# Substitutions in a minibinder against a putative esterase

The target is a putative esterase from Halorhodospira.

Target sequence: MIIYIHGFGGSGRSRKAVVLRRLLQDENFLAPSLPNHPRLALETLSEIVEYVTRFEPVGVIGSSLGGFYALCLSERFPELRAVLINPALRPYETLRCALGPTGGVELHDGSRYEWHEGHLEALKELAPERYCTQNLLLLSQLGDELLDAREAIEALNGCAQVVEDGGSHSFDGVERYVGRIREFFEVSSNVT

Starting binder sequence: GMEELKKEFQKYLKEFQKAYLELDLEGAAEAFKKLIEVAKKSGDNAEQLLVTLAEDVQVFKEAN

The two are predicted to dock like this:
């Protein structure tokens, strides 16, 4: 199974989730809509991973904040392979701009939560102490206007990396890497 | 046994995804019911998976 992990303000209906589900249709694919609170988001993902791994191998694809959650899962589940798309390594710093009444997330029931200091504190407490670099594939675009791609490249030194000049935080053209993503997960899931 | 349960899970999850991609609401709902039965046989910890799949079915119903 492949689990897509959306970024801040996203959902299981995000453009990348829709595109990747279509392009990876030969694989079991899941794109959960995560709770706003980081502890609940990670608990949701961990429960899904724990359940599904009883039946089949699990890989994750995380974008931006979802990349941070993918790194958390990679630490918790040592055999889990993670693809990181323009990942946020320090979201407790980079999401500070989303604090206050002008920030927040609309949930699927139409309610909204403000983004506050307690959420940033939770992210910092959840941050991985180490990276299992052999189980990581980094996809970064140097044109990322929101995150410094060089931070991820340096911190994840030793993992498999695809670094493009230009591009954006949205990582337009993810379609180009579906073959690489399949290869990365198939090596993980099919050693006999 | 667990080996039969693994085959059932993989089968019904593929049926769910195929039905979802083909806009087949009845097929998606039927596969979901079968995945509930797999969850009952396998024990706890299926809730978040089932909630995710139920939300997919609900969005499908609203789009029709």

Every structure and effect described here is a computed prediction, and none has been confirmed by experiment.

## Binder helices 1 and 3 and the loop before helix 3

For L13F, predicted binding to the target is much higher than that of the starting design. Binder Leu13, in helix 1, lies against target Met1 and Asn28, and phenylalanine keeps both neighbours while extending to target Phe29. Nearby, binder Phe9 gains contact with target Met1, although binder Lys14 loses a hydrogen bond to the backbone of target Asp26 and binder Gln17 no longer rests on target Asn28 and Phe29. The broad aromatic ring probably covers this patch more fully than leucine can. L13F is retained, and the variant becomes the reference, meaning the best design so far, on which each new step is built and against which it is judged.

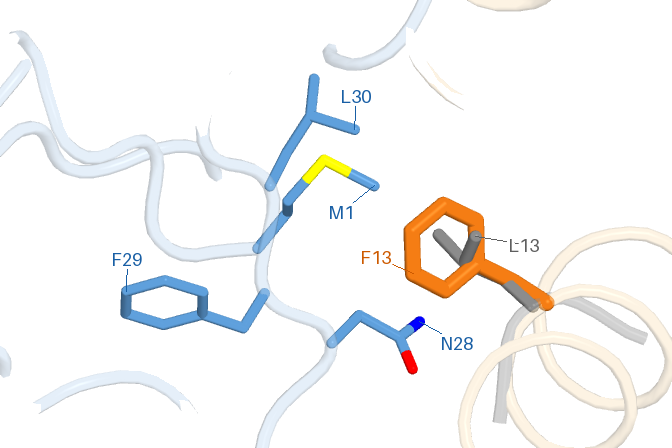
L13F is shown with the old side chain in gray, the new one in orange, and target Met1, Asn28, Phe29 and Leu30 in blue. Each close-up shows one of several predicted models, with close polar atoms joined by dashes; the description keeps to bonds found in a majority of the models.

With D56W installed, the design is expected to be a far inferior binder. Binder Asp56, in helix 3, forms salt bridges with target Arg13 and Arg21 in the starting design, but only grazes Arg21 in the reference. Tryptophan settles against target Arg21 and Leu30, so the added contact brings no net benefit. A small acidic group may suit these basic surroundings better than a bulky indole, even without a close salt bridge. Asp56 stays.

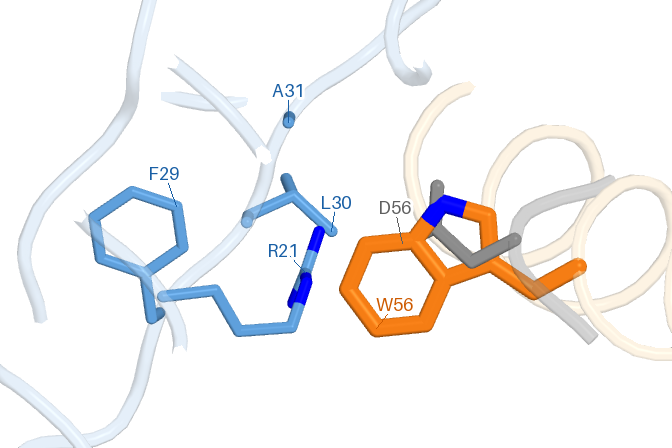
D56W is shown beside target Arg21, Phe29, Leu30 and Ala31.

In the K6N variant, the binder's modelled hold on the target is much weaker. Binder Lys6, in helix 1, leans on target Phe55, whereas the asparagine variant cannot be placed reliably on the target. With no new contacts to inspect, the cause is uncertain, but asparagine is polar and a poor helix former, and it may unsettle the turn that faces this aromatic ring. The substitution is set aside.

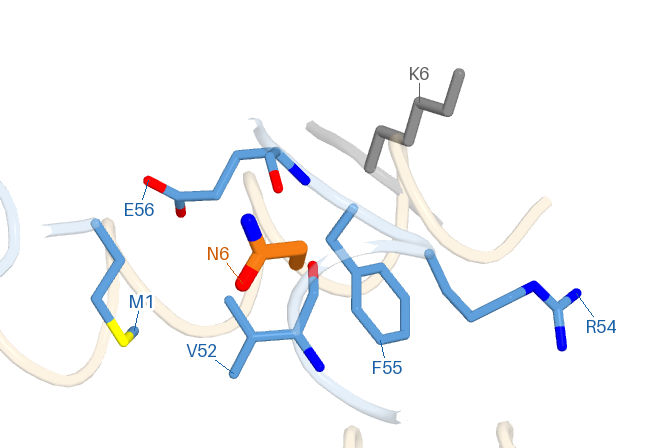
K6N is overlaid on the reference pose, near target Met1, Val52, Arg54, Phe55 and Glu56.

The next step evaluates A46Y, and this binder is computed to bind more weakly than the reference. Binder position 46, in the loop before helix 3, touches target Tyr51 with either side chain. The changes lie around it: binder Asp44 loses its contact with target Tyr51 and its salt bridge to target Arg54, while binder Ser42 engages target Arg54 and Phe55 and the backbone of binder Glu47 hydrogen-bonds to target Glu47. The larger ring appears to push the loop into a less favorable arrangement, and Ala46 is kept.

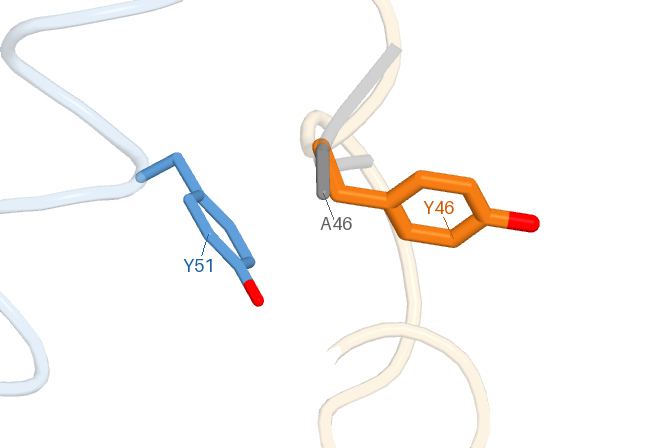
A46Y is shown with target Tyr51.

With Q17Y, the prediction is that the binder may well bind the target far less avidly. Binder Gln17, in helix 1, hydrogen-bonds to the backbone of target Gln25, Glu27 and Phe29. Tyrosine gives up these bonds, instead lying against target Arg21 and hydrogen-bonding to it, while binder Lys14 regains its bond to the backbone of target Asp26. A glutamine amide offers both donor and acceptor groups on a flexible stem, and probably matches the backbone of this target loop as a rigid phenol cannot. Gln17 remains.

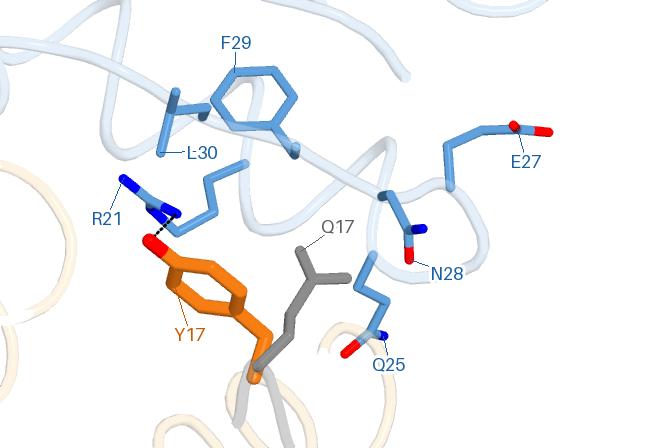
Q17Y is shown among target Arg21, Gln25, Glu27, Asn28, Phe29 and Leu30.

## Binder helix 2 beside target Phe55

For V38E, computed binding to the target is much lower. Binder Val38, in helix 2, makes a nonpolar contact with target Phe55, and the glutamate variant yields no dependable complex. A longer, charged side chain is plausibly a poor fit where a compact hydrocarbon meets an aromatic ring. The reference is unchanged.

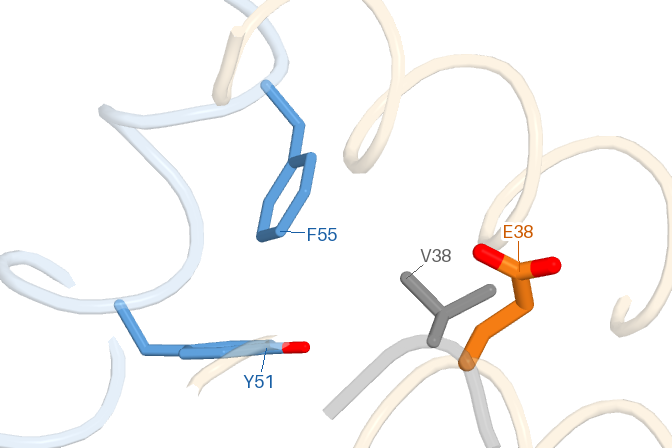
V38E is overlaid on the reference pose, with target Tyr51 and Phe55.

With V38Y installed, the design is predicted to be a far inferior binder. Its position on the target is again uncertain, so nothing can be identified as replacing the valine's contact with target Phe55. Tyrosine is uncharged, which suggests that charge is not the only difficulty here and that bulk or the hydroxyl group may also be costly. Val38 is kept.

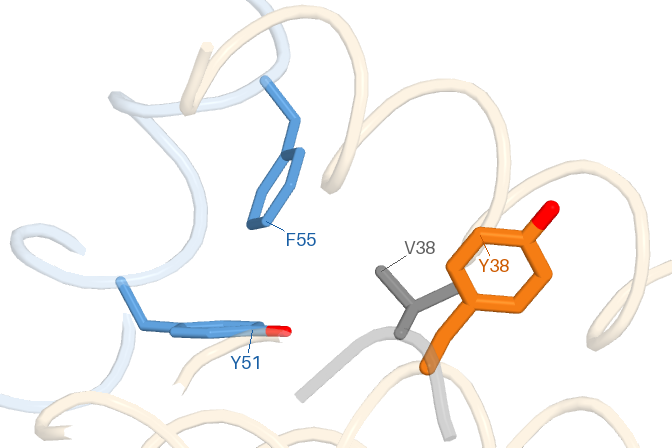
V38Y is superimposed on the reference pose, beside target Tyr51 and Phe55.

In the V38F variant, the binder's predicted hold on the target is much weaker. No trustworthy bound arrangement emerges, even though phenylalanine is nonpolar and could in principle pair with target Phe55. Glutamate, tyrosine and phenylalanine are all larger than valine, so limited room is the simplest shared explanation. The substitution is not adopted.

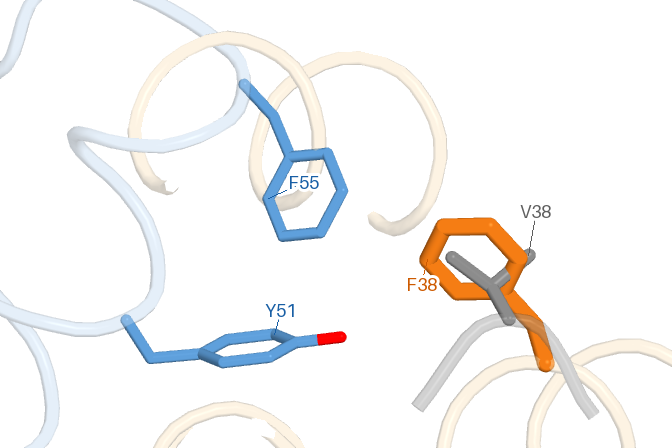
V38F is laid onto the reference pose, next to target Tyr51 and Phe55.

## Target loop contacts and the helix bearing target Tyr51

K14M is evaluated next, and this binder is expected to bind about as strongly as the reference. Binder Lys14, in helix 1, only brushes target Asp26 and Asn28. Methionine lies along target Asp26, Glu27 and Asn28, and binder Gln10 gains contact with target Glu56. A nonpolar chain probably earns little from covering such a polar, acidic stretch, and the reference keeps Lys14.

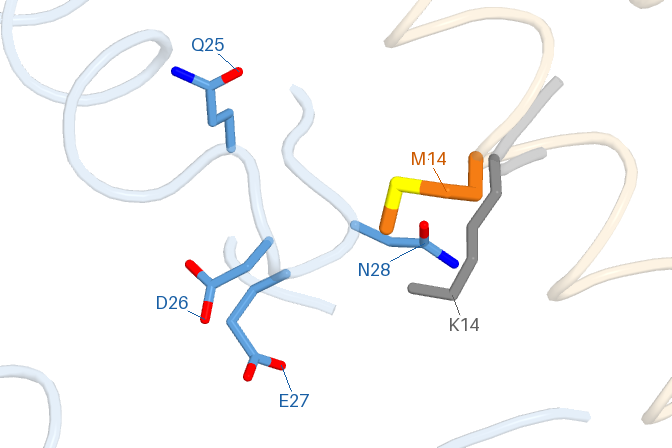
K14M is shown with target Gln25, Asp26, Glu27 and Asn28.

With T52G, the modelled binder may well bind the target far less avidly. Binder Thr52, in helix 3, sits against target Leu30 and Pro32, and the glycine variant has no reliable placement. Glycine removes the side chain that meets this nonpolar patch and also tends to loosen helices, so either effect could be responsible. Thr52 stays.

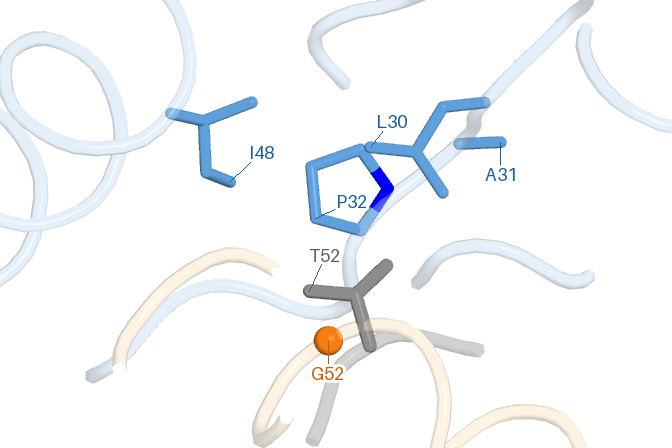
T52G is shown near target Leu30, Ala31, Pro32 and Ile48.

For D44A, predicted binding to the target is higher. Binder Asp44, in the loop before helix 3, contacts target Tyr51 and Arg54 and forms a salt bridge with the latter. Alanine preserves both contacts without the bridge, and binder Leu5 now reaches target Phe55. An exposed salt bridge often barely repays the cost of displacing water from its charges, and a methyl group may sit more comfortably against the tyrosine ring. D44A is carried forward, making L13F/D44A the reference.

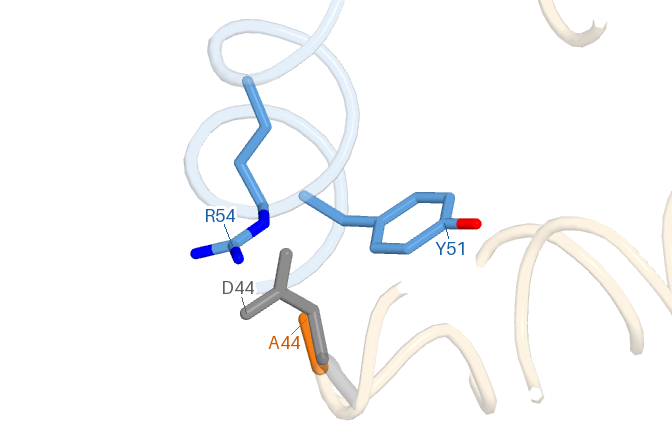
D44A is shown with target Tyr51 and Arg54.

With V38F installed on this new reference, the design is computed to be an inferior binder. This time a complex can be read, in which binder Phe38 touches target Phe55 as valine does. Binder Gln10 gains contact with target Glu56, and binder Ser42 a hydrogen bond to target Tyr51. The penalty is milder than before, perhaps because Ala44 leaves the region more accommodating, but the contacts do not show why it persists. Val38 is retained.

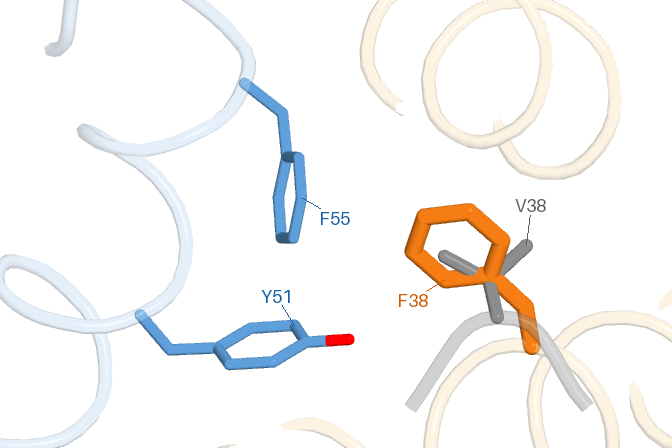
V38F is shown beside target Tyr51 and Phe55.

In the Q17T variant, the binder's expected hold on the target is weaker. Threonine only skims target Gln25 and Glu27 and makes none of the hydrogen bonds that glutamine forms with the target backbone. Binder Gln10 also loses its bond to the backbone of target Phe55. Taken with Q17Y, this suggests that a hydrogen-bonding group is insufficient without the reach and geometry of glutamine, which is kept.

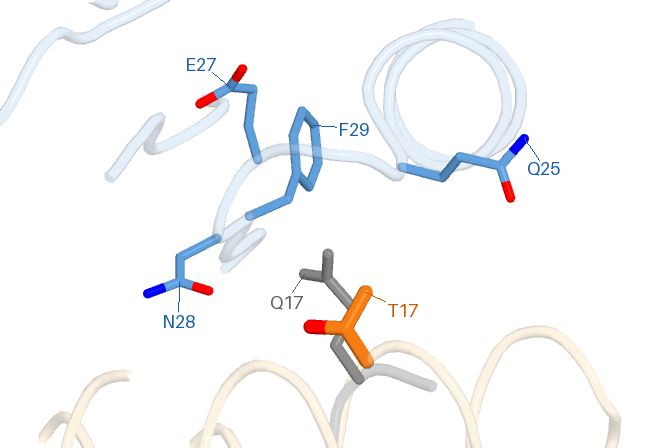
Q17T is shown with target Gln25, Glu27, Asn28 and Phe29.

The following step evaluates F13T, and this binder is predicted to bind much more weakly than the reference. Binder Phe13 here spans target Met1, Asn28, Phe29 and Leu30, whereas threonine offers only a hydrogen bond to target Asn28. One helical turn away, binder Gln17 loses its bonds to the backbone of target Gln25 and Phe29 and gains one to target Arg21. The ring therefore seems both to cover the patch and to help position its neighbour, consistent with the advantage of phenylalanine over leucine. Phe13 remains.

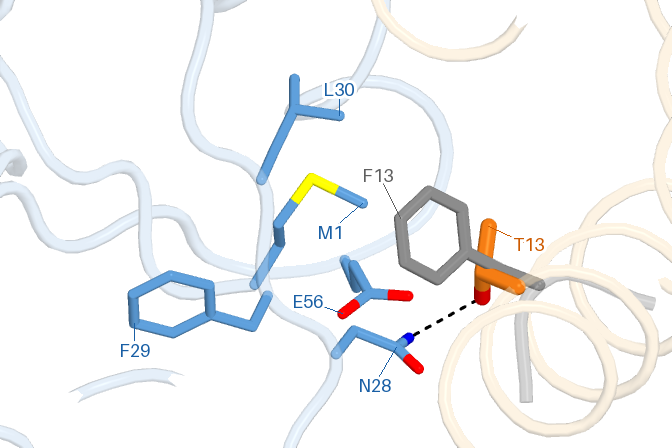
F13T is shown among target Met1, Asn28, Phe29, Leu30 and Glu56.

## The outer turns of binder helices 3 and 1

With Q58L, the prediction is that the binder may well bind the target much as before. Binder position 58, in helix 3, has no persistent contact with the target as either glutamine or leucine. Exchanging a polar side chain for a nonpolar one presumably matters little at a site that does not engage the target, and the substitution is not carried forward.

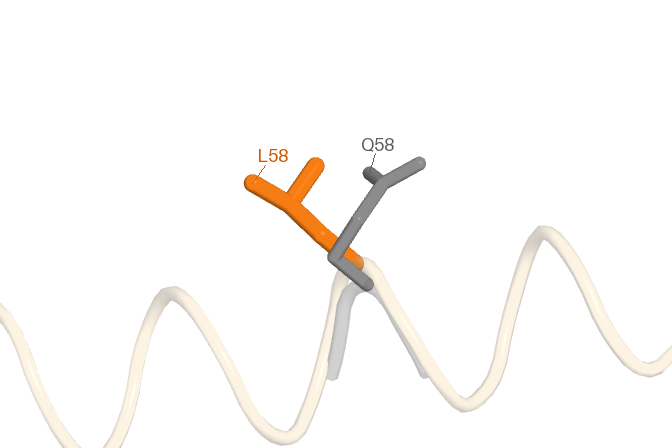
Q58L is shown with no target residue close enough to be drawn.

For F60V, modelled binding to the target is higher. Neither phenylalanine nor valine at binder position 60, also in helix 3, is in steady touch with the target, but binder Glu62 gains a salt bridge with target Arg13. The smaller side chain may let the end of the helix settle so that these charges meet, although direct contacts cannot account for the result. F60V is retained, and L13F/D44A/F60V becomes the reference.

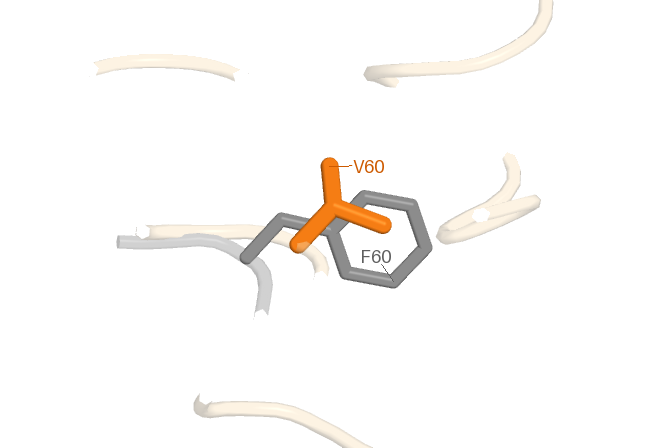
F60V is shown without target residues, since none lies near enough to be drawn.

With L21F installed, the design is expected to be a roughly equivalent binder. Binder Leu21, in helix 1, rests on target Arg21 and Gln25. Phenylalanine adds target Arg22, while binder Phe9 loses contact with target Val52. The gain and loss may cancel, or these flexible polar side chains may offer a ring little more than they offer leucine. Leu21 stays.

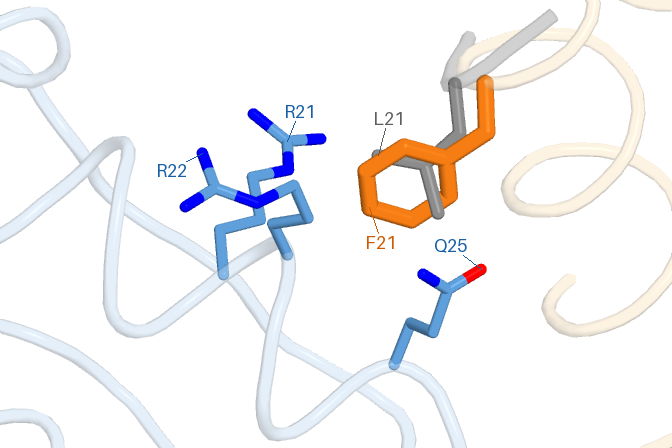
L21F is shown with target Arg21, Arg22 and Gln25.

In the K6A variant, the binder's computed hold on the target is essentially unchanged. Alanine still meets target Phe55, while binder Phe9 gains contact with target Tyr51 and binder Val38 loses its contact with target Phe55. Lysine's charge and length thus appear dispensable. The large penalty for K6N more likely reflects asparagine itself, since lysine and alanine both favor helices and offer nonpolar surface, though the two substitutions are made on different references. Lys6 is kept.

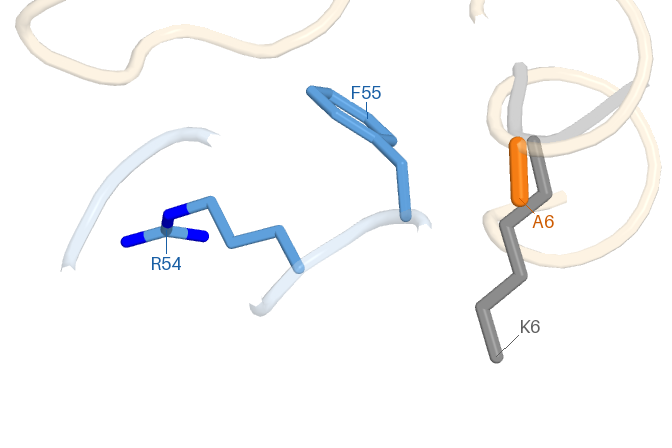
K6A is shown beside target Arg54 and Phe55.

## The interface as a whole

The best design overall is L13F/D44A/F60V, which is predicted to bind far better than the starting design and has a confidently modelled interface.

Final binder sequence: GMEELKKEFQKYFKEFQKAYLELDLEGAAEAFKKLIEVAKKSGANAEQLLVTLAEDVQVVKEAN

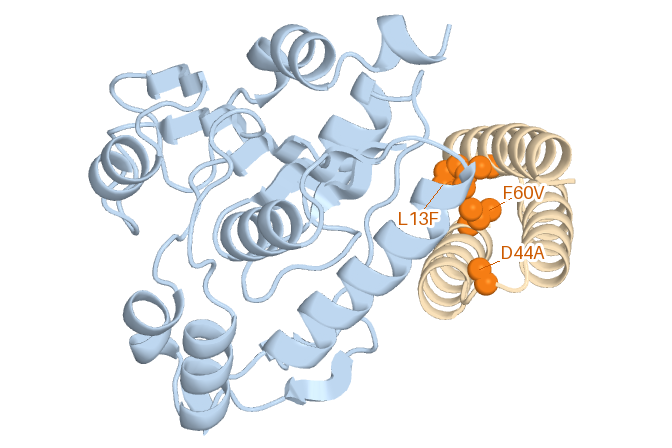
The whole final complex is shown with the target in pale blue, the binder in pale orange, and the side chains changed by L13F/D44A/F60V as orange spheres.

The predictions favor a binder whose helix 1 presents a large aromatic side chain at position 13 to target Met1, Asn28 and Phe29, together with a glutamine at 17 that hydrogen-bonds to the backbone of target Gln25, Glu27 and Phe29. Target Phe55 is surrounded by binder Met2, Leu5, Lys6, Phe9 and Val38. Within that group, position 38 does best with compact valine, and position 6 accepts helix-forming lysine or alanine. In the binder's loop, alanines at 44 and 46 suit target Tyr51. In helix 3, the predictions favor Thr52 against target Leu30 and Pro32, aspartate over tryptophan at 56, and valine over phenylalanine at 60, which may help binder Glu62 reach target Arg13.

The same predictions argue against bulky rings at binder positions 17, 38, 46 and 56, glutamate at 38, the shorter threonine at 13 or 17, and the poor helix formers asparagine at 6 and glycine at 52. Extra nonpolar contact with polar target residues, from binder position 14 or 21, brings no predicted gain. What the predictions reward on this target is a side chain matched in size and chemistry to the patch it faces.